# Side-chain swaps in a nanobody against a molybdopterin synthase sulfur carrier subunit

The nanobody covers a surface of β-strands and loops on the molybdopterin synthase sulfur carrier subunit from Alphaproteobacteria. Exposed phenylalanines dominate this patch, and lysines and acidic residues border it. All structures here are modelled, and every effect on binding is a computed judgment of the modelled interface, not a measurement.

Target sequence: MKIIYFSWVRERIGINHEIINLPKDINNIEKLLDFLSHKGSGYKDALSNKKVLKFSVNFEFVDITHKIKNDDEIAIFPPVTGG

Starting nanobody: QVQLVESGGGLVQAGGSLRLSCTASGRTFSNIIIAWFRQAPGKERDRVSAIFWGFDRSWYHDSVKGRFTISRDNAKNTVYLQMNSLKPEDTAVYYCAASAAGGETSGDYEKYWGQGTQVTVSS

Backbone model:
Amino acid sequence: MKIIYFSWVRERIGINHEIINLPKDINNIEKLLDFLSHKGSGYKDALSNKKVLKFSVNFEFVDITHKIKNDDEIAIFPPVTGG
Amino acid sequence: QVQLVESGGGLVQAGGSLRLSCTASGRTFSNIIIAWFRQAPGKERDRVSAIFWGFDRSWYHDSVKGRFTISRDNAKNTVYLQMNSLKPEDTAVYYCAASAAGGETSGDYEKYWGQGTQVTVSS
Repeated sequence: MKIIYFSWVRERIGINHEIINLPKDINNIEKLLDFLSHKGSGYKDALSNKKVLKFSVNFEFVDITHKIKNDDEIAIFPPVTGG
Repeated sequence: QVQLVESGGGLVQAGGSLRLSCTASGRTFSNIIIAWFRQAPGKERDRVSAIFWGFDRSWYHDSVKGRFTISRDNAKNTVYLQMNSLKPEDTAVYYCAASAAGGETSGDYEKYWGQGTQVTVSS
């Protein structure tokens, strides 16, 4: 699974993308965020307020309950303020 | 509001090339995915390629990989689809679409469509 981090999400995590092997018990975006949040303080800082984050799966915006697979490409965006 | 205008379609012989343009106007483009779709007569509208506005990453449907290239020019608010080695099965109306991750919740997004441009590939 490839994960891309945008804007202040990227800055807090410290990398702009990574490749992970998705654990089989992680099957939606919310569970993925919980998993990533345990990787470090930057992850926890960036991902703790799940409700304001935006997500894409394979270049389509989705909600936090969207199901995911290990061959998916995920992007995580901060909330957009002003235009 | 985002407005999209496609151009560059036309008639071309098989093996030929065309470059489609999609010019966007309106809101500032952050958290935007731009995609090209195509719809052949009697078929569903299919996604051909997509690109992030804010990250150098693009996607291609397997049927166009190696022949089509999506790119962007941020200064012109324009996305391009370079179509090489065209085949009769590439004949379709090509649509530019923008998906913007706006709104108050993680599930909120808006999708905008251009009017489409016809591409016809003769054998």

Numbering runs sequentially along each chain, without an antibody scheme. Every swap is in the binder, and each variant is compared with the template, the best design up to that point.

## Variant 1: N31V and S99M

N31V with S99M is predicted to destabilize the complex. In CDR1, Asn31 rests on target Phe77 and hydrogen-bonds to the backbone of target Pro78, whereas valine only grazes target Val80. In CDR3, methionine loses the contact of Ser99 with target Phe61. Either loss could matter.

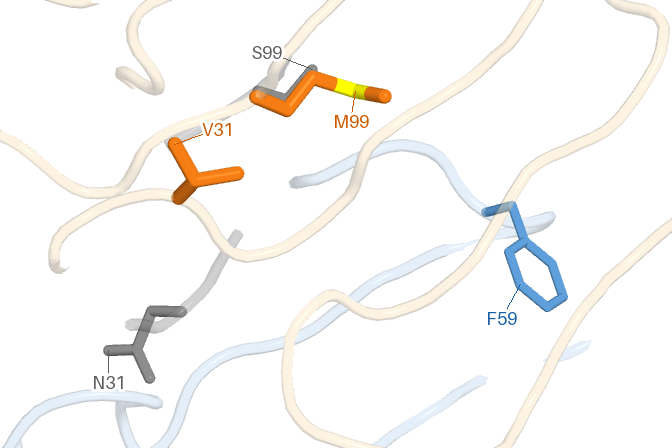
N31V and S99M near target Phe59, with the old binder overlaid on the new pose; old side chains are gray, new ones orange and target residues blue. Only one of the repeated predictions is pictured each time, with dashes for its possible hydrogen bonds; some don't hold up in repeat predictions, and the text doesn't count them.

## Variant 2: N31I and S106D

The calculation disfavors N31I with S106D. Isoleucine keeps none of the contacts of Asn31, and aspartate in CDR3 gives up the packing of Ser106 on target Phe55. Binder Ile32 moves onto target Phe61 and Phe77, apparently without compensating.

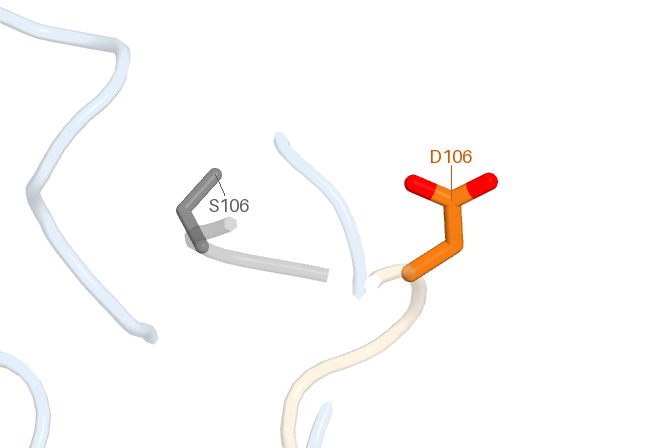
S106D, with the old binder overlaid on the new pose and no target residue close enough to show.

## Variant 3: I51F and E104Y

Together, I51F and E104Y are computed to be unfavorable. CDR2 position 51 only brushes target Phe59 with either side chain. In CDR3, Glu104 skims target Lys51 and Lys54, while tyrosine finds no lasting partner. The added rings gain nothing directly, and binder Phe52 loses contact with target Ile4.

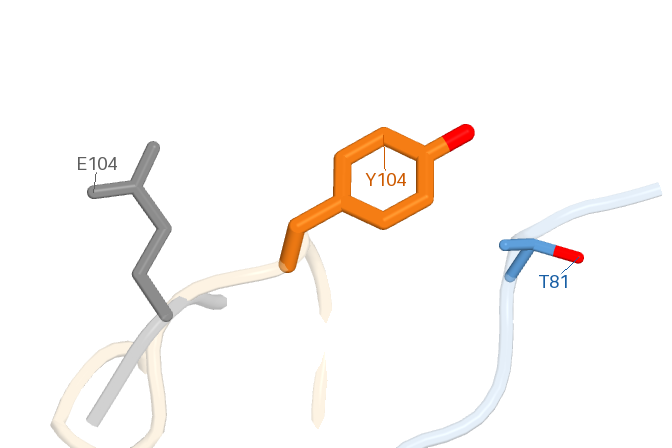
E104Y beside target Thr81.

## Variant 4: D108Q

D108Q leaves predicted stability about the same. Both side chains at this CDR3 position make only glancing contact with target Lys54, suggesting that the negative charge contributes little. The backbone of binder Thr105 loses its hydrogen bond to that lysine at no evident cost.

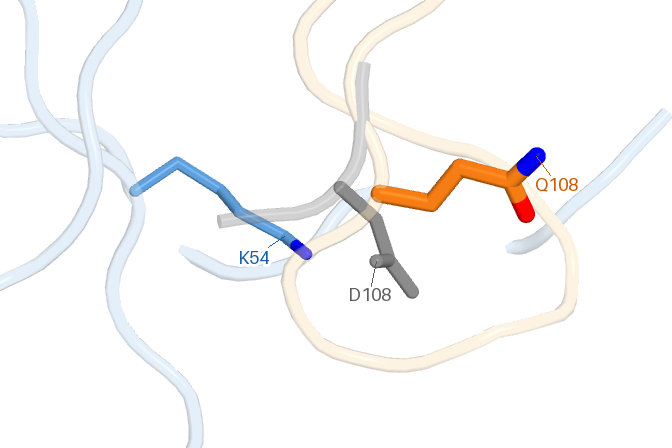
D108Q beside target Lys54.

## Variant 5: N31I and D108L

Pairing N31I with D108L is disfavored by the calculation. Neither new side chain holds a steady contact, so the links from Asn31 to target Phe77 and Pro78 disappear. Binder Ala101 also leaves target Lys54 and Phe61. The two swaps cannot be judged separately here.

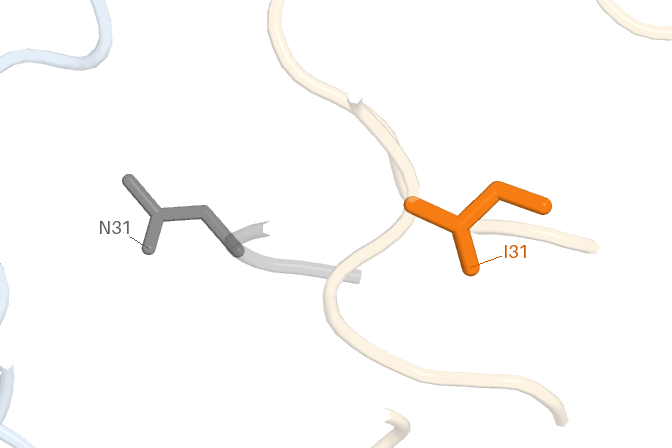
N31I, with the old binder overlaid on the new pose and no target residue within range.

## Variant 6: A101S

A101S is computed to be neutral. Serine sits against target Lys54 and Phe61 just as alanine does in this CDR3 position, and its hydroxyl adds no hydrogen bond to the target.

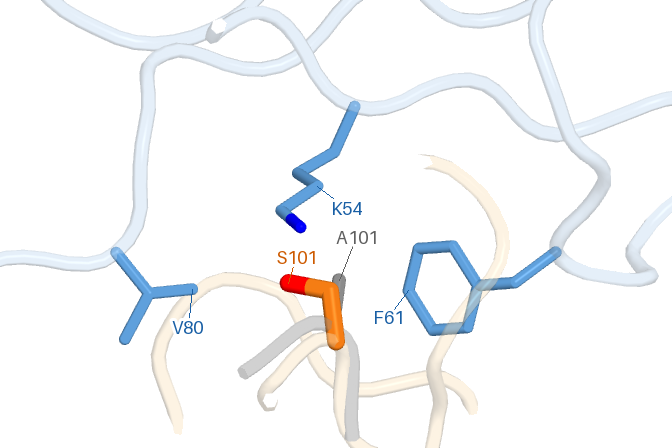
A101S with target Lys54, Phe61 and Val80.

## Variant 7: S106G and Y109W

The calculation is indifferent to S106G with Y109W. Tryptophan keeps the contact of CDR3 Tyr109 with target Phe61 and extends to target Val62. Glycine gives up the packing on target Phe55 and only approaches target Lys54.

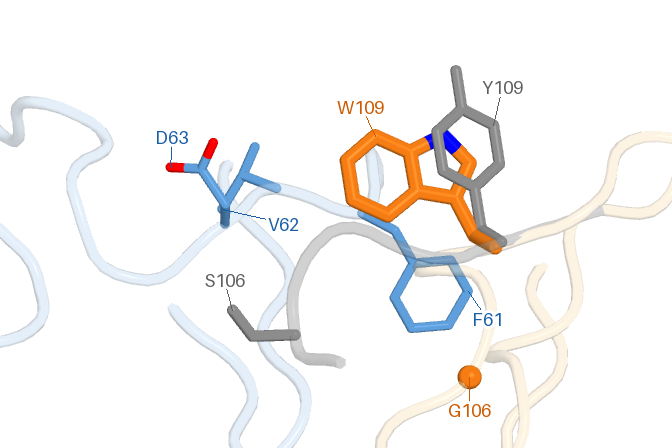
S106G and Y109W near target Phe61, Val62 and Asp63, with the old binder overlaid on the new pose.

## Variant 8: S106G

S106G alone has no appreciable predicted effect. The contact with target Phe55 and the backbone hydrogen bond from binder Thr105 to target Lys54 both vanish, so both appear dispensable. By comparison, the tryptophan in variant 7 adds little.

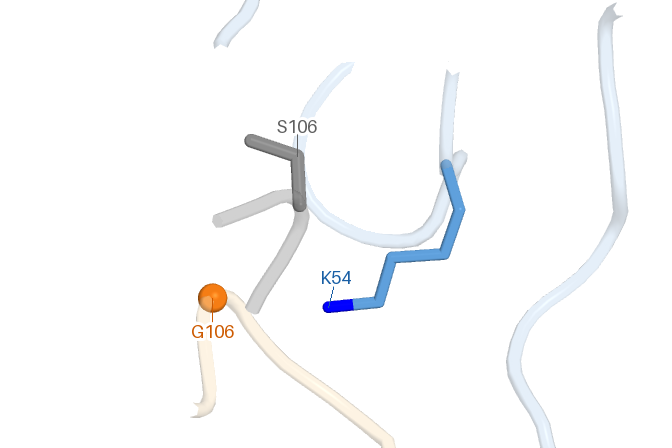
S106G beside target Lys54.

## Variant 9: I33V and G103D

I33V with G103D is predicted to destabilize the complex. Valine retains the CDR1 contacts with target Phe59 and Phe61, though with one carbon fewer. Aspartate in CDR3 skims target Lys54, as glycine does, and also Pro79 and Val80, but forms no salt bridge. Thinner packing or a less flexible loop could be responsible; the contacts do not settle it.

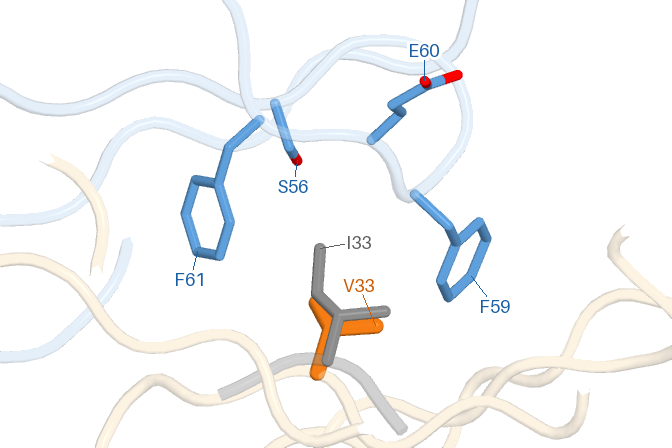
I33V with target Ser56, Phe59, Glu60 and Phe61.

## Variant 10: F55Y and A101P

The calculation favors F55Y with A101P. In CDR2, tyrosine keeps the phenylalanine's packing on target Ile4 and Phe6 but leaves target Asn16. Proline keeps the alanine's contacts with target Lys54 and Phe61, adds target Val80 and may stiffen CDR3. The backbone of binder Asp108 now hydrogen-bonds to target Lys54, while binder Asn31 loses its bond to target Pro78. Neither swap is isolated, and both enter the template.

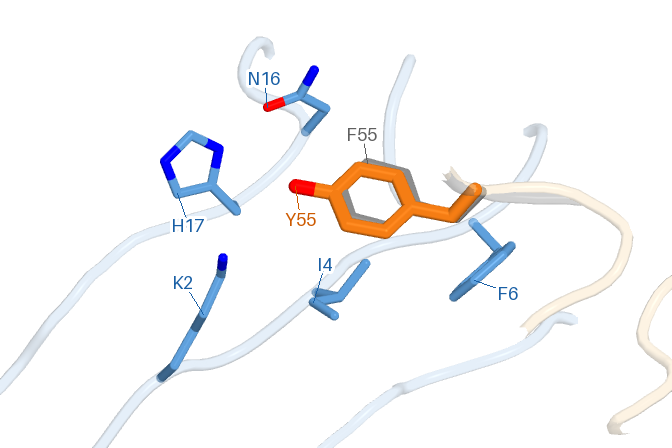
F55Y with target Lys2, Ile4, Phe6, Asn16 and His17.

## Variant 11: S58T

S58T is computed to be unfavorable. Serine and threonine in CDR2 both lie at the fringe of target Phe59, but the neighboring binder Arg57 stops packing on target Glu73. The branched side chain may disturb that neighbor.

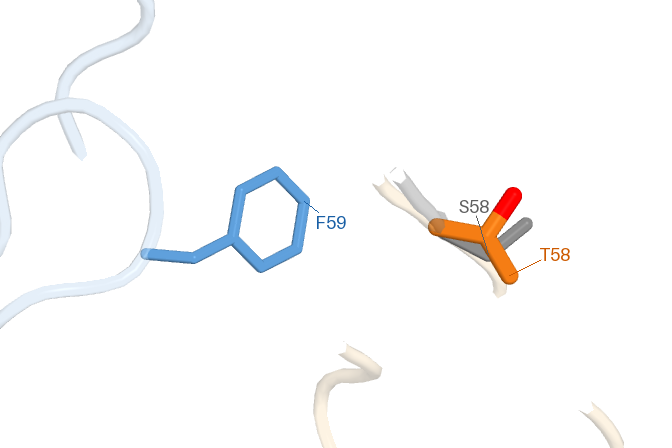
S58T beside target Phe59.

## Variant 12: D108L

On this template, D108L alone is predicted to stabilize the complex. The backbone bond from Asp108 to target Lys54 gives way to leucine packing on target Asp63, where a nonpolar side chain may fit more comfortably than another acid. Elsewhere, binder Asn31 hydrogen-bonds to target Ser7, and binder Tyr55 reaches target Lys2 and His17. The result of variant 5 may therefore reflect N31I or the earlier template. Leu108 is carried forward.

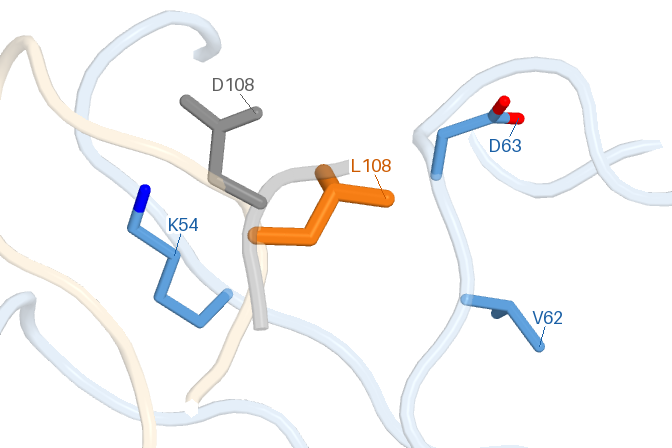
D108L with target Lys54, Val62 and Asp63.

## Variant 13: S106A and L108Y

S106A with L108Y is disfavored by the calculation. Tyrosine abandons the leucine's contact with target Asp63 and merely brushes target Lys54. Alanine loses the serine's faint contact with that lysine, and the backbone of binder Gly107 loses its hydrogen bond to it. The ring may suit this edge less well than leucine, although the swaps are not separated.

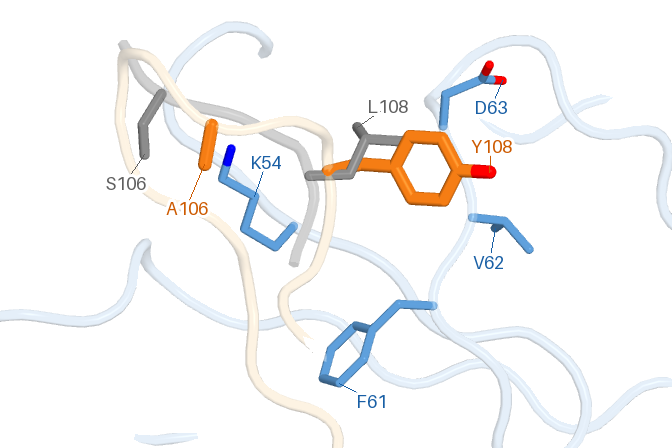
L108Y and S106A with target Lys54, Phe61, Val62 and Asp63.

## Variant 14: F52Y and G54D

F52Y and G54D in CDR2 are jointly computed to be favorable. Tyrosine keeps the phenylalanine's packing on target Ile4, Phe6, Phe59 and Ala75 and adds a hydrogen bond to target Glu73. It leaves target Phe77, which binder Ile33 now meets. Aspartate lies against target Phe6, which glycine scarcely reaches. The new hydroxyl plausibly suits a hydrophobic patch with an acidic rim, but either swap may contribute. Both are retained.

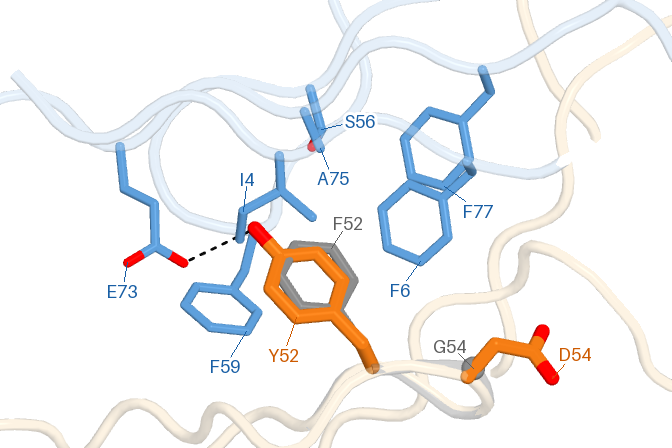
F52Y and G54D with target Ile4, Phe6, Ser56, Phe59, Glu73, Ala75 and Phe77.

## Variant 15: I32A and A100V

I32A with A100V is predicted to stabilize the complex. CDR1 position 32 has no lasting target contact before or after, and CDR3 position 100 only grazes target Phe61 in both forms. Binder Tyr52 gains contact with target Phe77, hinting at an indirect adjustment of the loops, but the swapped residues' own contacts offer no explanation. Both swaps join the template.

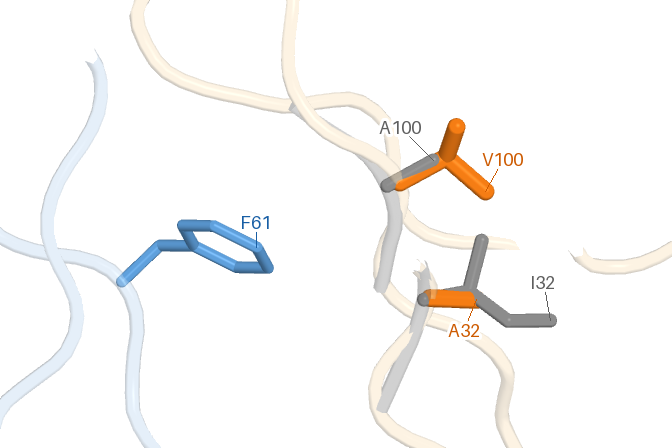
A100V and I32A near target Phe61.

## Variant 16: N31S and Y52F

The calculation disfavors N31S with Y52F. Serine still touches target Phe77 but lacks the asparagine's hydrogen bond to target Ser7. Phenylalanine preserves the hydrophobic contacts of Tyr52 but loses target Glu73 altogether. With most packing intact, the missing hydrogen bonds are a likely cause, though their shares are unknown.

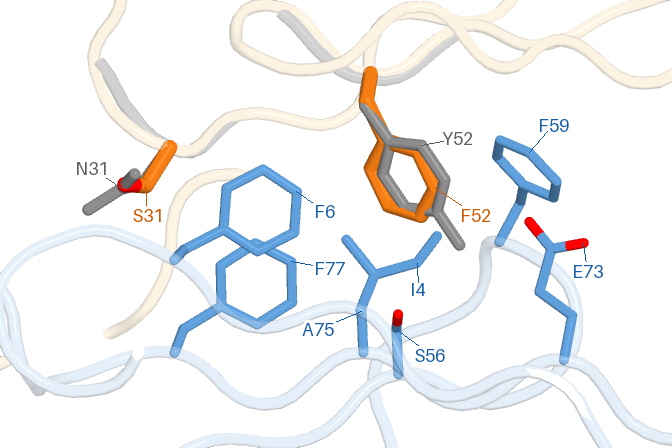
Y52F and N31S with target Ile4, Phe6, Ser56, Phe59, Glu73, Ala75 and Phe77.

## Variant 17: A50M and P101L

A50M with P101L is predicted to destabilize the complex greatly. Methionine in CDR2 still meets target Phe59, and leucine, like proline, meets target Lys54, Phe61 and Phe77. However, binder Asn31 loses its bond to target Ser7, binder Ile33 leaves target Phe77, and framework Arg47 loses its bond to the backbone of target Asn58. The added bulk may push these other contacts apart.

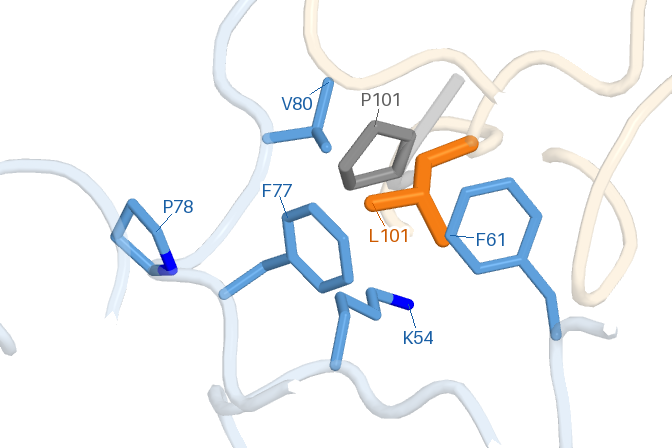
P101L with target Lys54, Phe61, Phe77, Pro78 and Val80.

## Variant 18: Y52W and Y55L

Y52W with Y55L is computed to be strongly unfavorable. Tryptophan shifts toward target Ser56 and Phe61, giving up target Ile4, Phe77 and the hydrogen bond to Glu73. Leucine stays on target Ile4 and Phe6 but cannot reproduce the hydrogen bonds from Tyr55 to target Lys2 and His17. Hydrophobic bulk seems a poor substitute for this pair of tyrosines.

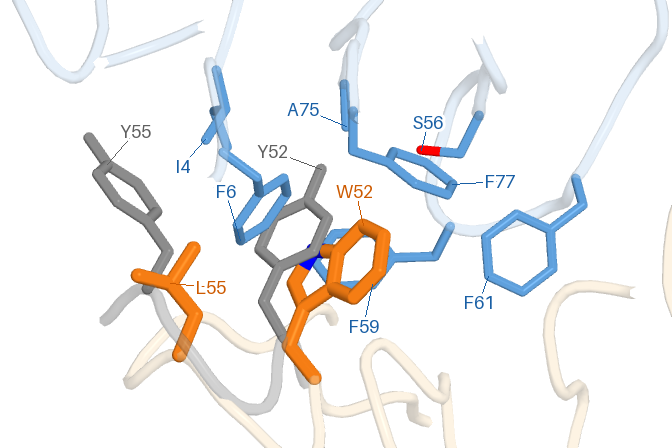
Y52W and Y55L with target Ile4, Phe6, Ser56, Phe59, Phe61, Ala75 and Phe77.

## The final design

Variant 15 is the best design overall, carrying I32A, F52Y, G54D, F55Y, A100V, A101P and D108L. The calculation strongly favors it over the starting nanobody and models its interface with confidence.

Final sequence: QVQLVESGGGLVQAGGSLRLSCTASGRTFSNAIIAWFRQAPGKERDRVSAIYWDYDRSWYHDSVKGRFTISRDNAKNTVYLQMNSLKPEDTAVYYCAASVPGGETSGLYEKYWGQGTQVTVSS

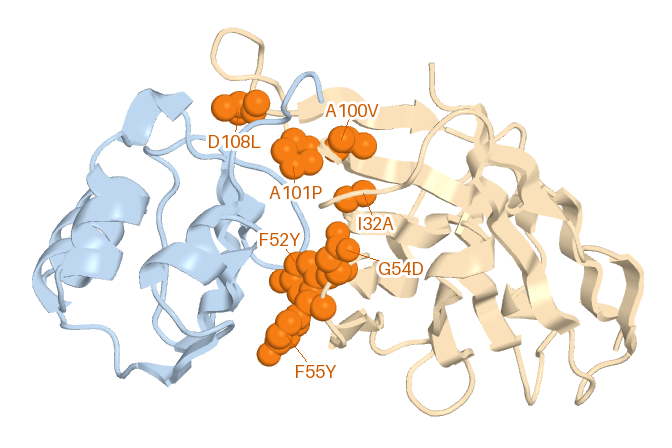
The final complex, with the target pale blue, the binder pale orange and side chains that differ from the start shown as orange spheres.

## What the predictions favor on this surface

The predictions favor aromatic rings that cover the hydrophobic center and hydrogen-bond to its rim. Binder Tyr52 spans target Ile4, Phe6, Phe59, Ala75 and Phe77 while bonding to Glu73. Binder Tyr55 covers target Ile4 and Phe6 while bonding to Lys2 and His17. Further polar anchors run from binder Asn31 to target Ser7, from binder Arg57 to target Glu73 as a salt bridge, and from binder Arg47 to the backbone of target Asn58 and Phe59.

Around target Phe59 and Phe61, the favored design places compact residues at binder Ile33, Ala50, Ser99 and Pro101, flanked by binder Trp59 and Tyr109. In CDR3, the backbones of Gly103 and Gly107 bond to target Lys54, and aliphatic Leu108 rests on target Val62 and Asp63. Binder positions 106 and 109 tolerate the glycine and tryptophan tried on the starting design.

The calculations argue against threonine at binder position 58. On the evidence of paired swaps, they also discourage replacing Asn31, enlarging positions 50 and 101 together, and trading the CDR2 tyrosines for side chains that lose their hydrogen bonds to the rim.